Biochemist: A leucine flanked by glycines sits in a loop of our target, an anti-sigma regulatory factor (Ser/Thr protein kinase) from Duganella. An antibody Fv is designed against that site.

The target is: MNVTLNHAVLMVAAQAAELRRAAAWLHSEAGARAVPEEDIARLDMCLHEAMANILDHSGLAAPAQIALRLQVQAQARSAVLTIADGGAPYDPTQAATPERPRTLEDTLPGGLGVVMLRGHSDQLDYAYRDGQNCLSVTVRWRAA

The starting Fv is: VH: EVQLVESGGGLVKPGGSLKLSCTASGFTFSKYSMSWVRQTPEKRLEWVAFIFSSGSSAYYPDTVKGRFTISRDNAENTLYLQMSSLKSEDTAIYYCARGKDYGLDYWGLGTTLTVSS VL: DIQMTQSPSSLSASLGGRVTITCKASQDIDKRLAWYQHKPGKGPRLLIHYTSRLQPGIPSRFSGSGSGRDYSFSISNLEPEDVATYYCLQVYAFLSFGAGTKLELK

Here is the predicted structure of the unmutated complex.
């Protein structure tokens, strides 16, 4: 007998073609856990942006794997999508931060992707742990 | 050496459509996010569109969402803004600008859109 | 949306003098703030990012500071070429500009 856990995981390759598979997974798993449709769409946009940022890191050789984790706390009316990749440490939320040693990050080409992610989510967090860049996106909704 | 050149501005009646272009040179266009920003007659700067370096996703403020579409052709080093259902409040100088993690570091000279009867 | 309240809307100062412009954000933006100079007929020019970091080629008489919601921009030793309109930009969540400050010389 299977029960619906409050979390789901998926591994995808770091390729543009895998984004459709990741999005389908997100819609299915979040829908099964009663995340409202408009908040699934917010997570979907964040998934697209996070994967695009990983793909835009031109220094990654060979296909890298991306781990996706969705956790839903239905009683708290919140969902967290975590996107993890095993590339070199890259904190998109800390770009141009003077509190860290000066690095190549201040000169890297790139976009305002994290600014758009933060604008489109309720919370955005980064950690580097166990050899992985972990970006966590939180959406919250109101009771109907 | 970085150059951004906007074109395609003009006079349009309310409800009309217009497509702006921005040609980029002096950098690897495909590695940068791009934005459109407009300056209104009141001298306010307003962000109106953002697109990722790959062209995969775009963002808009509510004031233009559904009416404006940003797109890019990385092979031609060109950024576009398709505008429809134009209103008088869309009258502005439109700049294309290159994105960095910390802001918009290079801007063009702008192209003027006037929406008037 | 994050609103940026920029003050003053205009100011006039003497050559060689010092001016200060402020921006207040509607929420904490964690120092994700840039300052721009804009002259008619040109595109805006990025002067400062991340609150206080000067862009290459920008003179040190331009400076910025702040944290949380409250940010300041100063020009010392004012020169004729500093006549322009100045804008702050928050780059924390989406993009929002201050209303601008027009600087004139007396």
């Amino acid at each position: 007998m299977n029960v619906t856990l409050n979390h789901a995981v998926l591994m995808v390759a770091a390729q543009a073609a895998e984004l459709r598979r990741a999005a389908a997974w997100l819609h299915s798993e979040a829908g099964a856990r009663a995340v409202p449709e408009e908040d699934i769409a917010r997570l979907d946009m964040c998934l697209h942006e996070a994967m695009a940022n990983i793909l835009d890191h031109s220094g990654l050789a060979a296909p890298a794997q991306i781990a996706l984790r969705l956790q839903v706390q239905a009683q708290a009316r919140s969902a967290v999508l975590t996107i993890a990749d095993g590339g070199a440490p890259y904190d998109p939320t800390q770009a141009a931060t003077p509190e860290r040693p000066r690095t190549l990050e201040d000169t890297l080409p790139g976009g305002l992707g994290v600014v758009m992610l933060r604008g489109h989510s309720d919370q955005l967090d980064y950690a580097y742990r166990d050899g992985q860049n972990c970006l966590s996106v939180t959406v919250r909704w109101r009771a109907a | 050496e970085v150059q951004l050149v906007e074109s395609g501005g003009g006079l349009v009646k309310p409800g009309g459509s217009l497509k702006l272009s921005c040609t980029a040179s002096g950098f690897t266009f495909s590695k940068y996010s791009m934005s459109w920003v407009r300056q209104t007659p009141e001298k306010r700067l307003e962000w109106v569109a953002f697109i990722f370096s790959s062209g995969s996703s775009a963002y808009y403020p509510d004031t233009v969402k559904g009416r404006f579409t940003i797109s890019r052709d990385n092979a031609e080093n060109t950024l576009y803004l398709q505008m429809s259902s134009l209103k008088s409040e869309d009258t502005a100088i439109y700049y294309c600008a290159r994105g960095k993690d910390y802001g918009l570091d290079y801007w063009g000279l702008g192209t003027t859109l006037t929406v008037s009867s | 949306d994050i609103q940026m309240t920029q003050s003053p809307s205009s100011l006039s100062a003497s050559l060689g003098g010092r001016v200060t412009i402020t921006c207040k954000a509607s929420q904490d933006i964690d120092k994700r703030l840039a300052w721009y100079q804009h002259k008619p007929g040109k595109g805006p020019r990025l002067l400062i990012h991340y609150t206080s970091r000067l862009q290459p080629g920008i003179p040190s008489r331009f400076s910025g500071s702040g944290s949380g919601r409250d940010y300041s921009f100063s020009i010392s030793n004012l020169e004729p070429e500093d006549v322009a309109t100045y804008y702050c930009l928050q780059v924390y969540a989406f993009l929002s500009f201050g209303a601008g400050t027009k600087l004139e010389l007396k």

How do they meet?

Structural biologist: Every structure and every change in binding here is computed, and none is measured. Numbering runs sequentially along each chain; H: and L: mark the heavy and light chains, and target residues have no prefix.

Your leucine, Leu112, lies against H:Phe50, H:Leu104 and L:Leu95. In the following helix, Met116 meets a largely aromatic surface, while the light CDR3 backbone hydrogen-bonds to Val115 and Arg118. Heavy CDR2 reaches Met45 and Glu49. Each step is compared with the template, meaning the best design so far.

Biochemist: What does the swap H:p.Tyr59Ile do?

Structural biologist: It gives a better predicted binder, which becomes the template. In CDR2, the tyrosine touches Met45, Met116 and His120; isoleucine keeps the methionines. H:Ser57 also reaches Met45, while L:Tyr50 leaves Ala96. An aliphatic side chain may fit those flexible, greasy methionines more comfortably than a phenol.

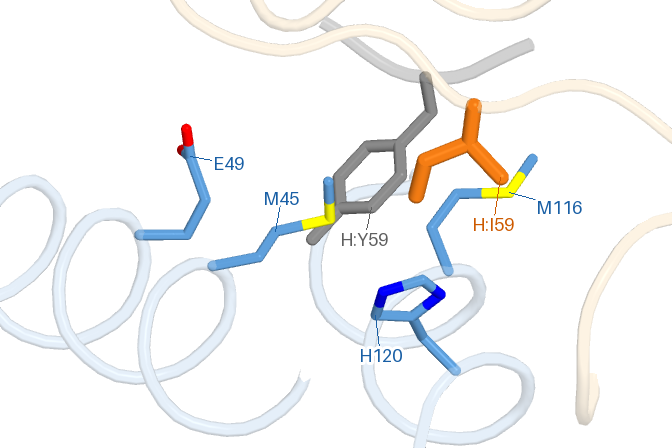
H:p.Tyr59Ile, with the old side chain gray, the new one orange, and target residues Met45, Glu49, Met116 and His120 blue. Each close-up shows one of several predicted models, with close polar atoms joined by dashes; a bond that most other predictions lack is treated as absent in the text.

Biochemist: And H:p.Ser33Asn, in CDR1?

Structural biologist: Predicted affinity is higher, so this swap is kept too. Serine hydrogen-bonds to the Gly110 backbone, whereas asparagine only grazes Pro109, Leu112 and Gly113. L:Val91 gains Val115, and L:Leu95 eases off Leu112 and Met116. These contacts do not readily explain the gain.

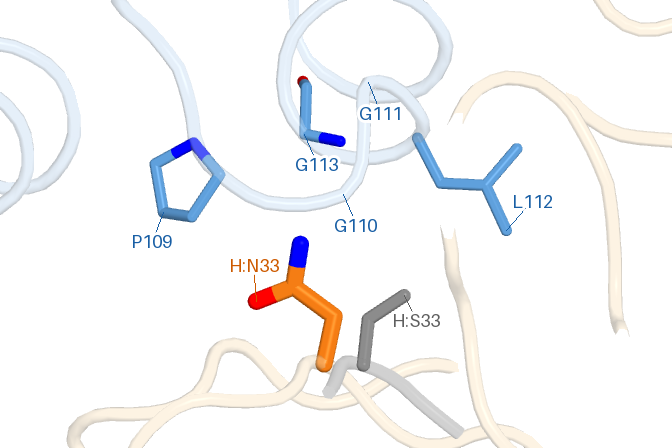
H:p.Ser33Asn beside the target stretch from Pro109 to Gly113.

Biochemist: What about its neighbour, H:p.Tyr32Trp?

Structural biologist: Predicted binding is about the same, and the template stays. Neither ring holds a steady contact with the target. New hydrogen bonds elsewhere, to the backbones of Gly111 and Leu112, bring no evident benefit.

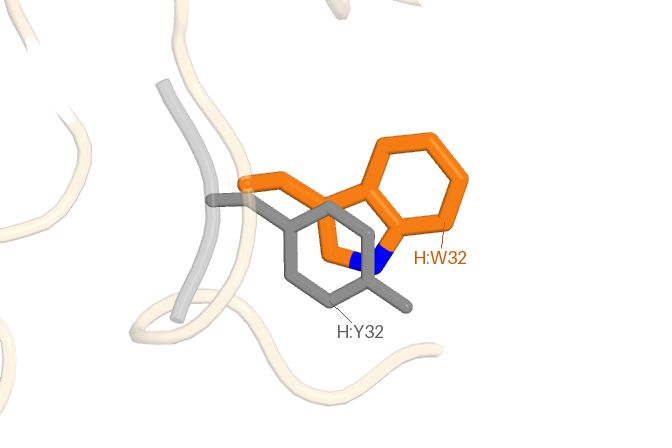
H:p.Tyr32Trp, with no target residue near enough to draw.

Biochemist: How does H:p.Tyr102Trp/L:p.Phe94Gly fare, changing both CDR3 loops?

Structural biologist: The pair is predicted to be tolerated, but is not adopted. Tryptophan stays against Glu105 and Val115, exchanges Gly111 for Val114, and loses the tyrosine's hydrogen bond to Glu105. Glycine gives up the phenyl ring's contacts with Met116, Gly119 and His120, yet retains the backbone bond to Val115. This step cannot separate their effects.

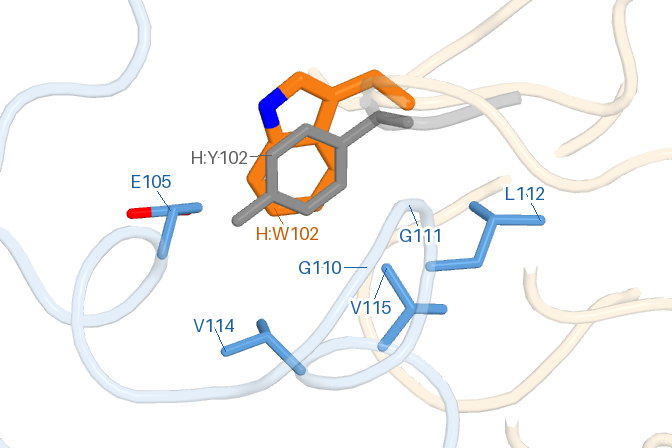
H:p.Tyr102Trp with nearby Glu105, Gly111, Val114 and Val115.

Biochemist: Suppose light CDR3 carries L:p.Tyr92Phe?

Structural biologist: Predicted affinity is essentially unchanged, as is the template. Either ring rests against Arg118, and the backbone hydrogen bond to it persists, so the hydroxyl appears dispensable.

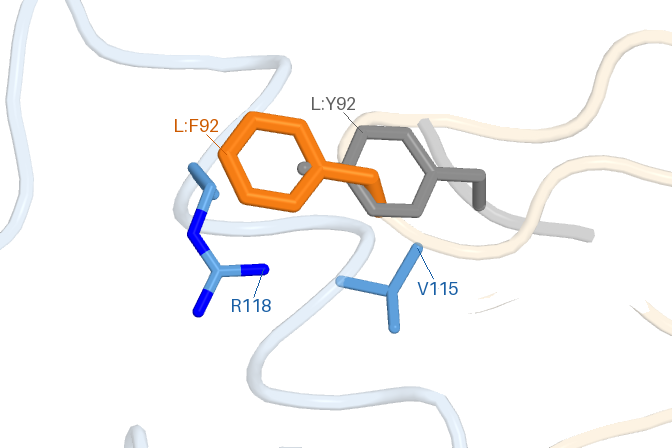
L:p.Tyr92Phe next to Val115 and Arg118.

Biochemist: What happens with H:p.Ser57Thr, in CDR2?

Structural biologist: It is a poorer predicted binder and is dropped. Serine touches Met45 and hydrogen-bonds to Glu49; threonine retains only Met45. The neighbouring H:Ser56 loses its bond to Glu49 as well. The added methyl probably disturbs how these hydroxyls approach the carboxylate.

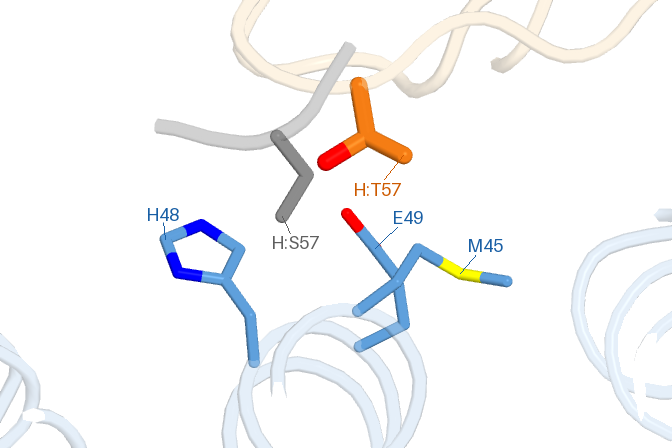
H:p.Ser57Thr facing Met45, His48 and Glu49.

Biochemist: And L:p.Phe94Ser?

Structural biologist: By the model, it is about as likely to bind, so the template stands. Like glycine earlier, serine sheds Met116, Gly119 and His120 while preserving the backbone bond to Val115. The main chain seems to matter more than the ring, although new light-chain contacts with Pro98 may compensate.

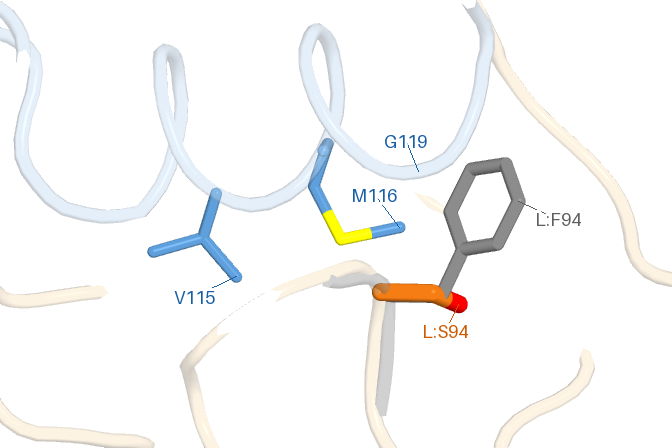
L:p.Phe94Ser near Val115, Met116 and Gly119, with the old binder laid onto the new pose.

Biochemist: One position along, what does L:p.Leu95Pro do?

Structural biologist: It is predicted to be severely damaging and is discarded. The template's leucine only brushes Leu112, Val115 and Met116. Proline settles against Met116, but L:Phe94 loses its backbone bond to Val115, L:Ala93 leaves Arg118, and the H:Ser57 bond to Glu49 disappears. Proline's constrained backbone plausibly reshapes the loop and shifts the docking.

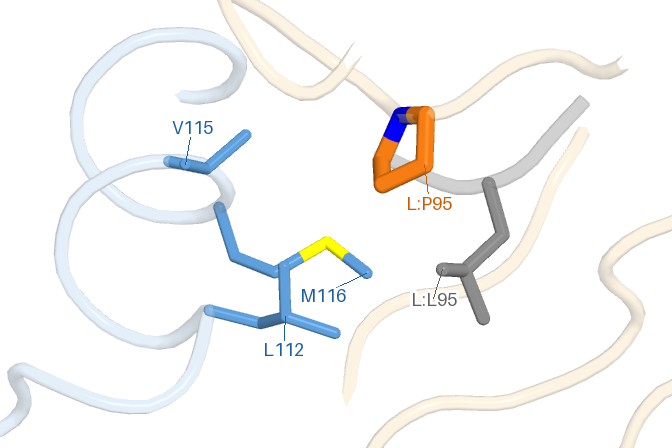
L:p.Leu95Pro among Leu112, Val115 and Met116.

Biochemist: What of H:p.Gly99Met, in CDR3?

Structural biologist: Predicted affinity is lower, so glycine stays. It scarcely reaches Leu112, whereas methionine contacts both Gly111 and Leu112. However, H:Phe50 and H:Leu104 lose their hold on Leu112, suggesting that the long side chain crowds that leucine's existing seat.

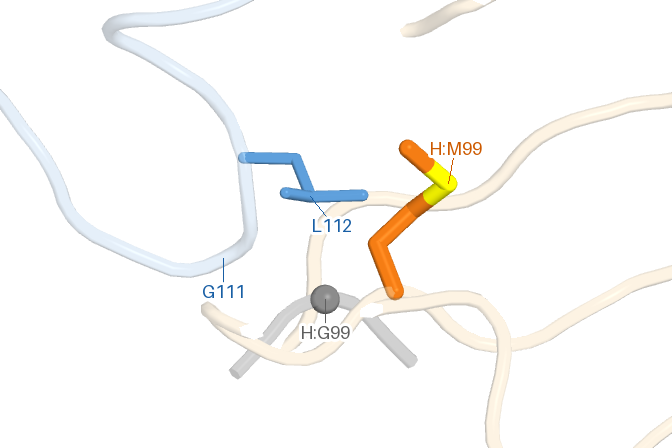
H:p.Gly99Met beside Gly111 and Leu112.

Biochemist: How about H:p.Ser54Thr?

Structural biologist: It is predicted to be neutral and is not carried forward. Serine skims His48 and Glu49, and threonine skims only Glu49. This edge of CDR2 apparently has room for a methyl.

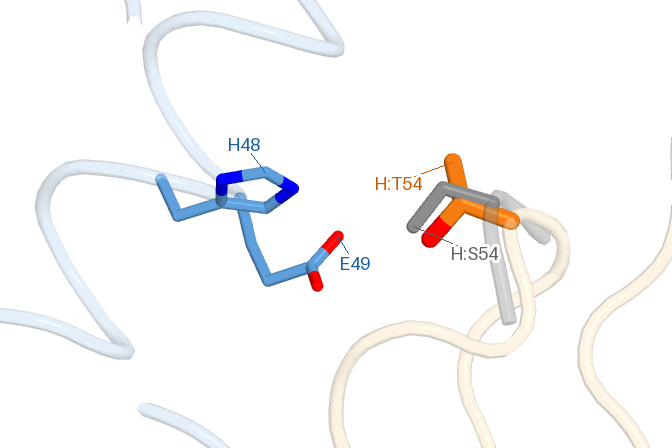
H:p.Ser54Thr near His48 and Glu49.

Biochemist: And H:p.Phe52Val/H:p.Ala58His, in the same loop?

Structural biologist: That design is far less likely to bind, by the model, and is set aside. Phenylalanine spans Glu49, Gly113 and Leu117, and alanine lightly touches Met45; neither replacement holds a steady contact. H:Ser56 and H:Ser57 also lose contacts with Glu49. Removing the bridging ring is a plausible cause, but neither swap is isolated.

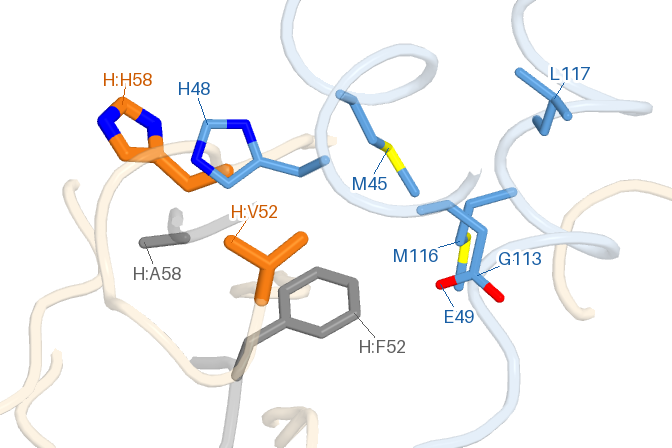
H:p.Phe52Val/H:p.Ala58His with Met45, His48, Glu49, Gly113, Met116 and Leu117.

Biochemist: What follows from H:p.Asp101Ala, in CDR3?

Structural biologist: The swap is predicted to be tolerated, leaving the template as it is. Aspartate's backbone bonds to Gly110 and Leu112 give way to a glancing contact with Gly111. Gains elsewhere, at Pro98, Pro109 and Met116, may offset the loss.

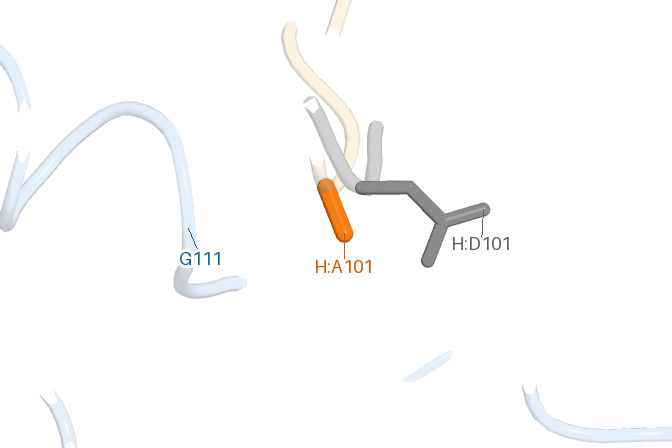
H:p.Asp101Ala near Gly111, with the old binder laid onto the new pose.

Biochemist: How does H:p.Tyr102His/L:p.Leu95Tyr compare?

Structural biologist: It is a much poorer predicted binder and is not kept. In the template, H:Tyr102 hydrogen-bonds to Glu105 and touches Gly111 and Val115, while L:Leu95 sits close to Leu112, Val115 and Met116. The variant cannot be placed reliably, so its contacts are unknown. Crowding by the new tyrosine is conceivable, but either swap could be responsible.

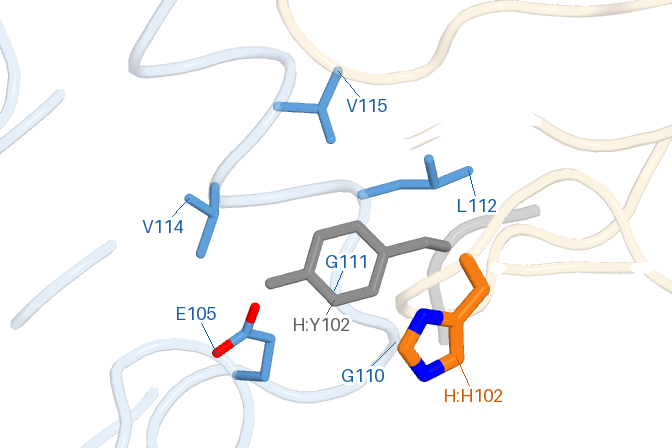
H:p.Tyr102His near Glu105, Gly111 and Val115, with the variant laid onto the earlier design's pose.

Biochemist: And L:p.Ala93Leu?

Structural biologist: Predicted affinity falls, and alanine remains. Leucine keeps the Arg118 contact and adds Gly119, but neighbouring L:Phe94 loses its backbone bond to Val115. The extra bulk may lever the loop off the helix.

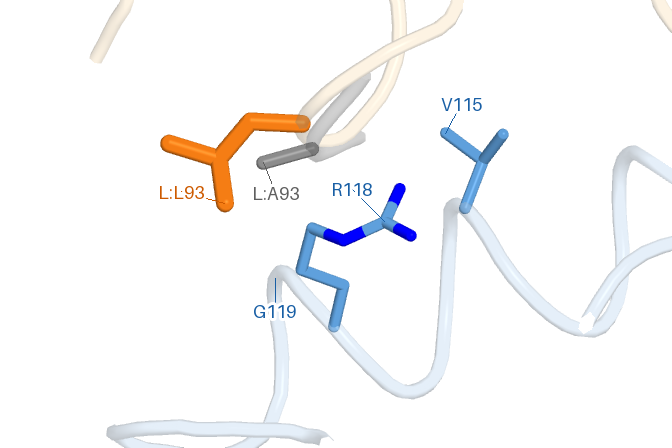
L:p.Ala93Leu alongside Val115, Arg118 and Gly119.

Biochemist: What does L:p.Tyr92Asn give?

Structural biologist: It is predicted to be damaging, so the template holds. The backbone bond to Arg118 survives, but the side-chain contact goes. Since phenylalanine is tolerated here, a broad aromatic face against the arginine seems to be the useful feature.

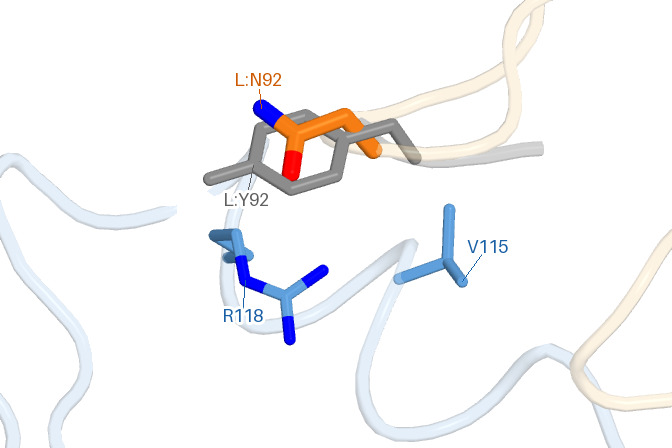
L:p.Tyr92Asn next to Val115 and Arg118.

Biochemist: What about H:p.Tyr32Trp/H:p.Ile59Leu?

Structural biologist: Together they are predicted to be advantageous, and both enter the template. Tryptophan now lies against Pro109, where tyrosine has no steady partner. Leucine touches Met45, Met116 and His120, as isoleucine does in the preceding template. H:Asn33 gains a hydrogen bond to the Gly111 backbone, L:Arg32 bonds to Gln94, and L:Arg53 meets Pro98, while L:Val91 leaves Val115. Tryptophan alone is neutral, so the benefit presumably comes from leucine's shape or from the combination.

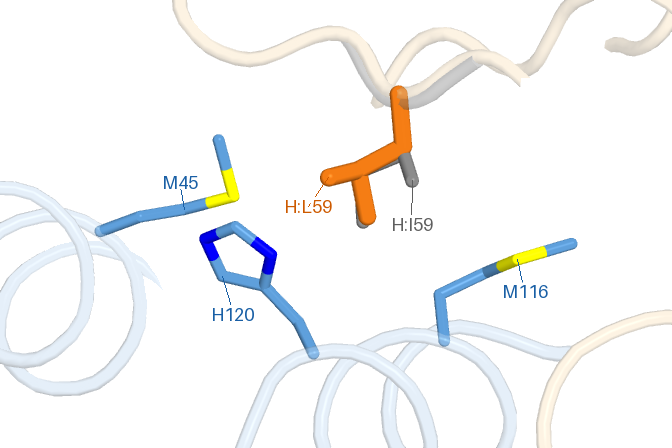
H:p.Ile59Leu with Met45, Met116 and His120, the old binder laid onto the new pose.

Biochemist: Which design is best overall?

Structural biologist: The one carrying H:p.Tyr32Trp/H:p.Ser33Asn/H:p.Tyr59Leu. It is a far better predicted binder than the start, with a confidently modelled interface.

Its sequence is: VH: EVQLVESGGGLVKPGGSLKLSCTASGFTFSKWNMSWVRQTPEKRLEWVAFIFSSGSSALYPDTVKGRFTISRDNAENTLYLQMSSLKSEDTAIYYCARGKDYGLDYWGLGTTLTVSS VL: DIQMTQSPSSLSASLGGRVTITCKASQDIDKRLAWYQHKPGKGPRLLIHYTSRLQPGIPSRFSGSGSGRDYSFSISNLEPEDVATYYCLQVYAFLSFGAGTKLELK

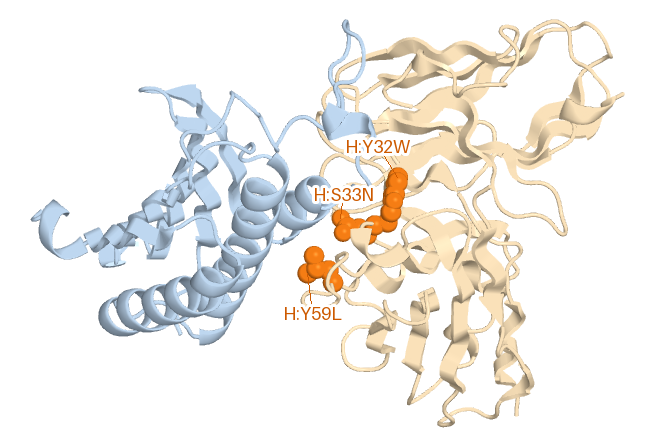
The final complex, with the target pale blue, the binder pale orange, and side chains that differ from the start as orange spheres.

Biochemist: So what does this target want from a binder?

Structural biologist: The predictions favor a hydrophobic cradle for Leu112 and Met116, built from H:Trp47, H:Phe50, H:Leu104 and L:Leu95, with H:Gly99 leaving room. They favor an aliphatic residue such as H:Leu59 against the methionines, a small hydroxyl at H:Ser57 for Glu49, and probably the ring of H:Phe52. Along the glycine-rich loop they prefer H:Asn33 to serine, with H:Trp32 part of a gain only alongside H:Leu59.

In light CDR3, they favor an aromatic ring such as L:Tyr92 against Arg118, a small residue at L:Ala93, and an intact backbone bond from L:Phe94 to Val115, where the side chain itself can shrink. They disfavor proline at L:Leu95, branching at H:Ser57, and added bulk that gains a local contact by displacing the neighbours' own.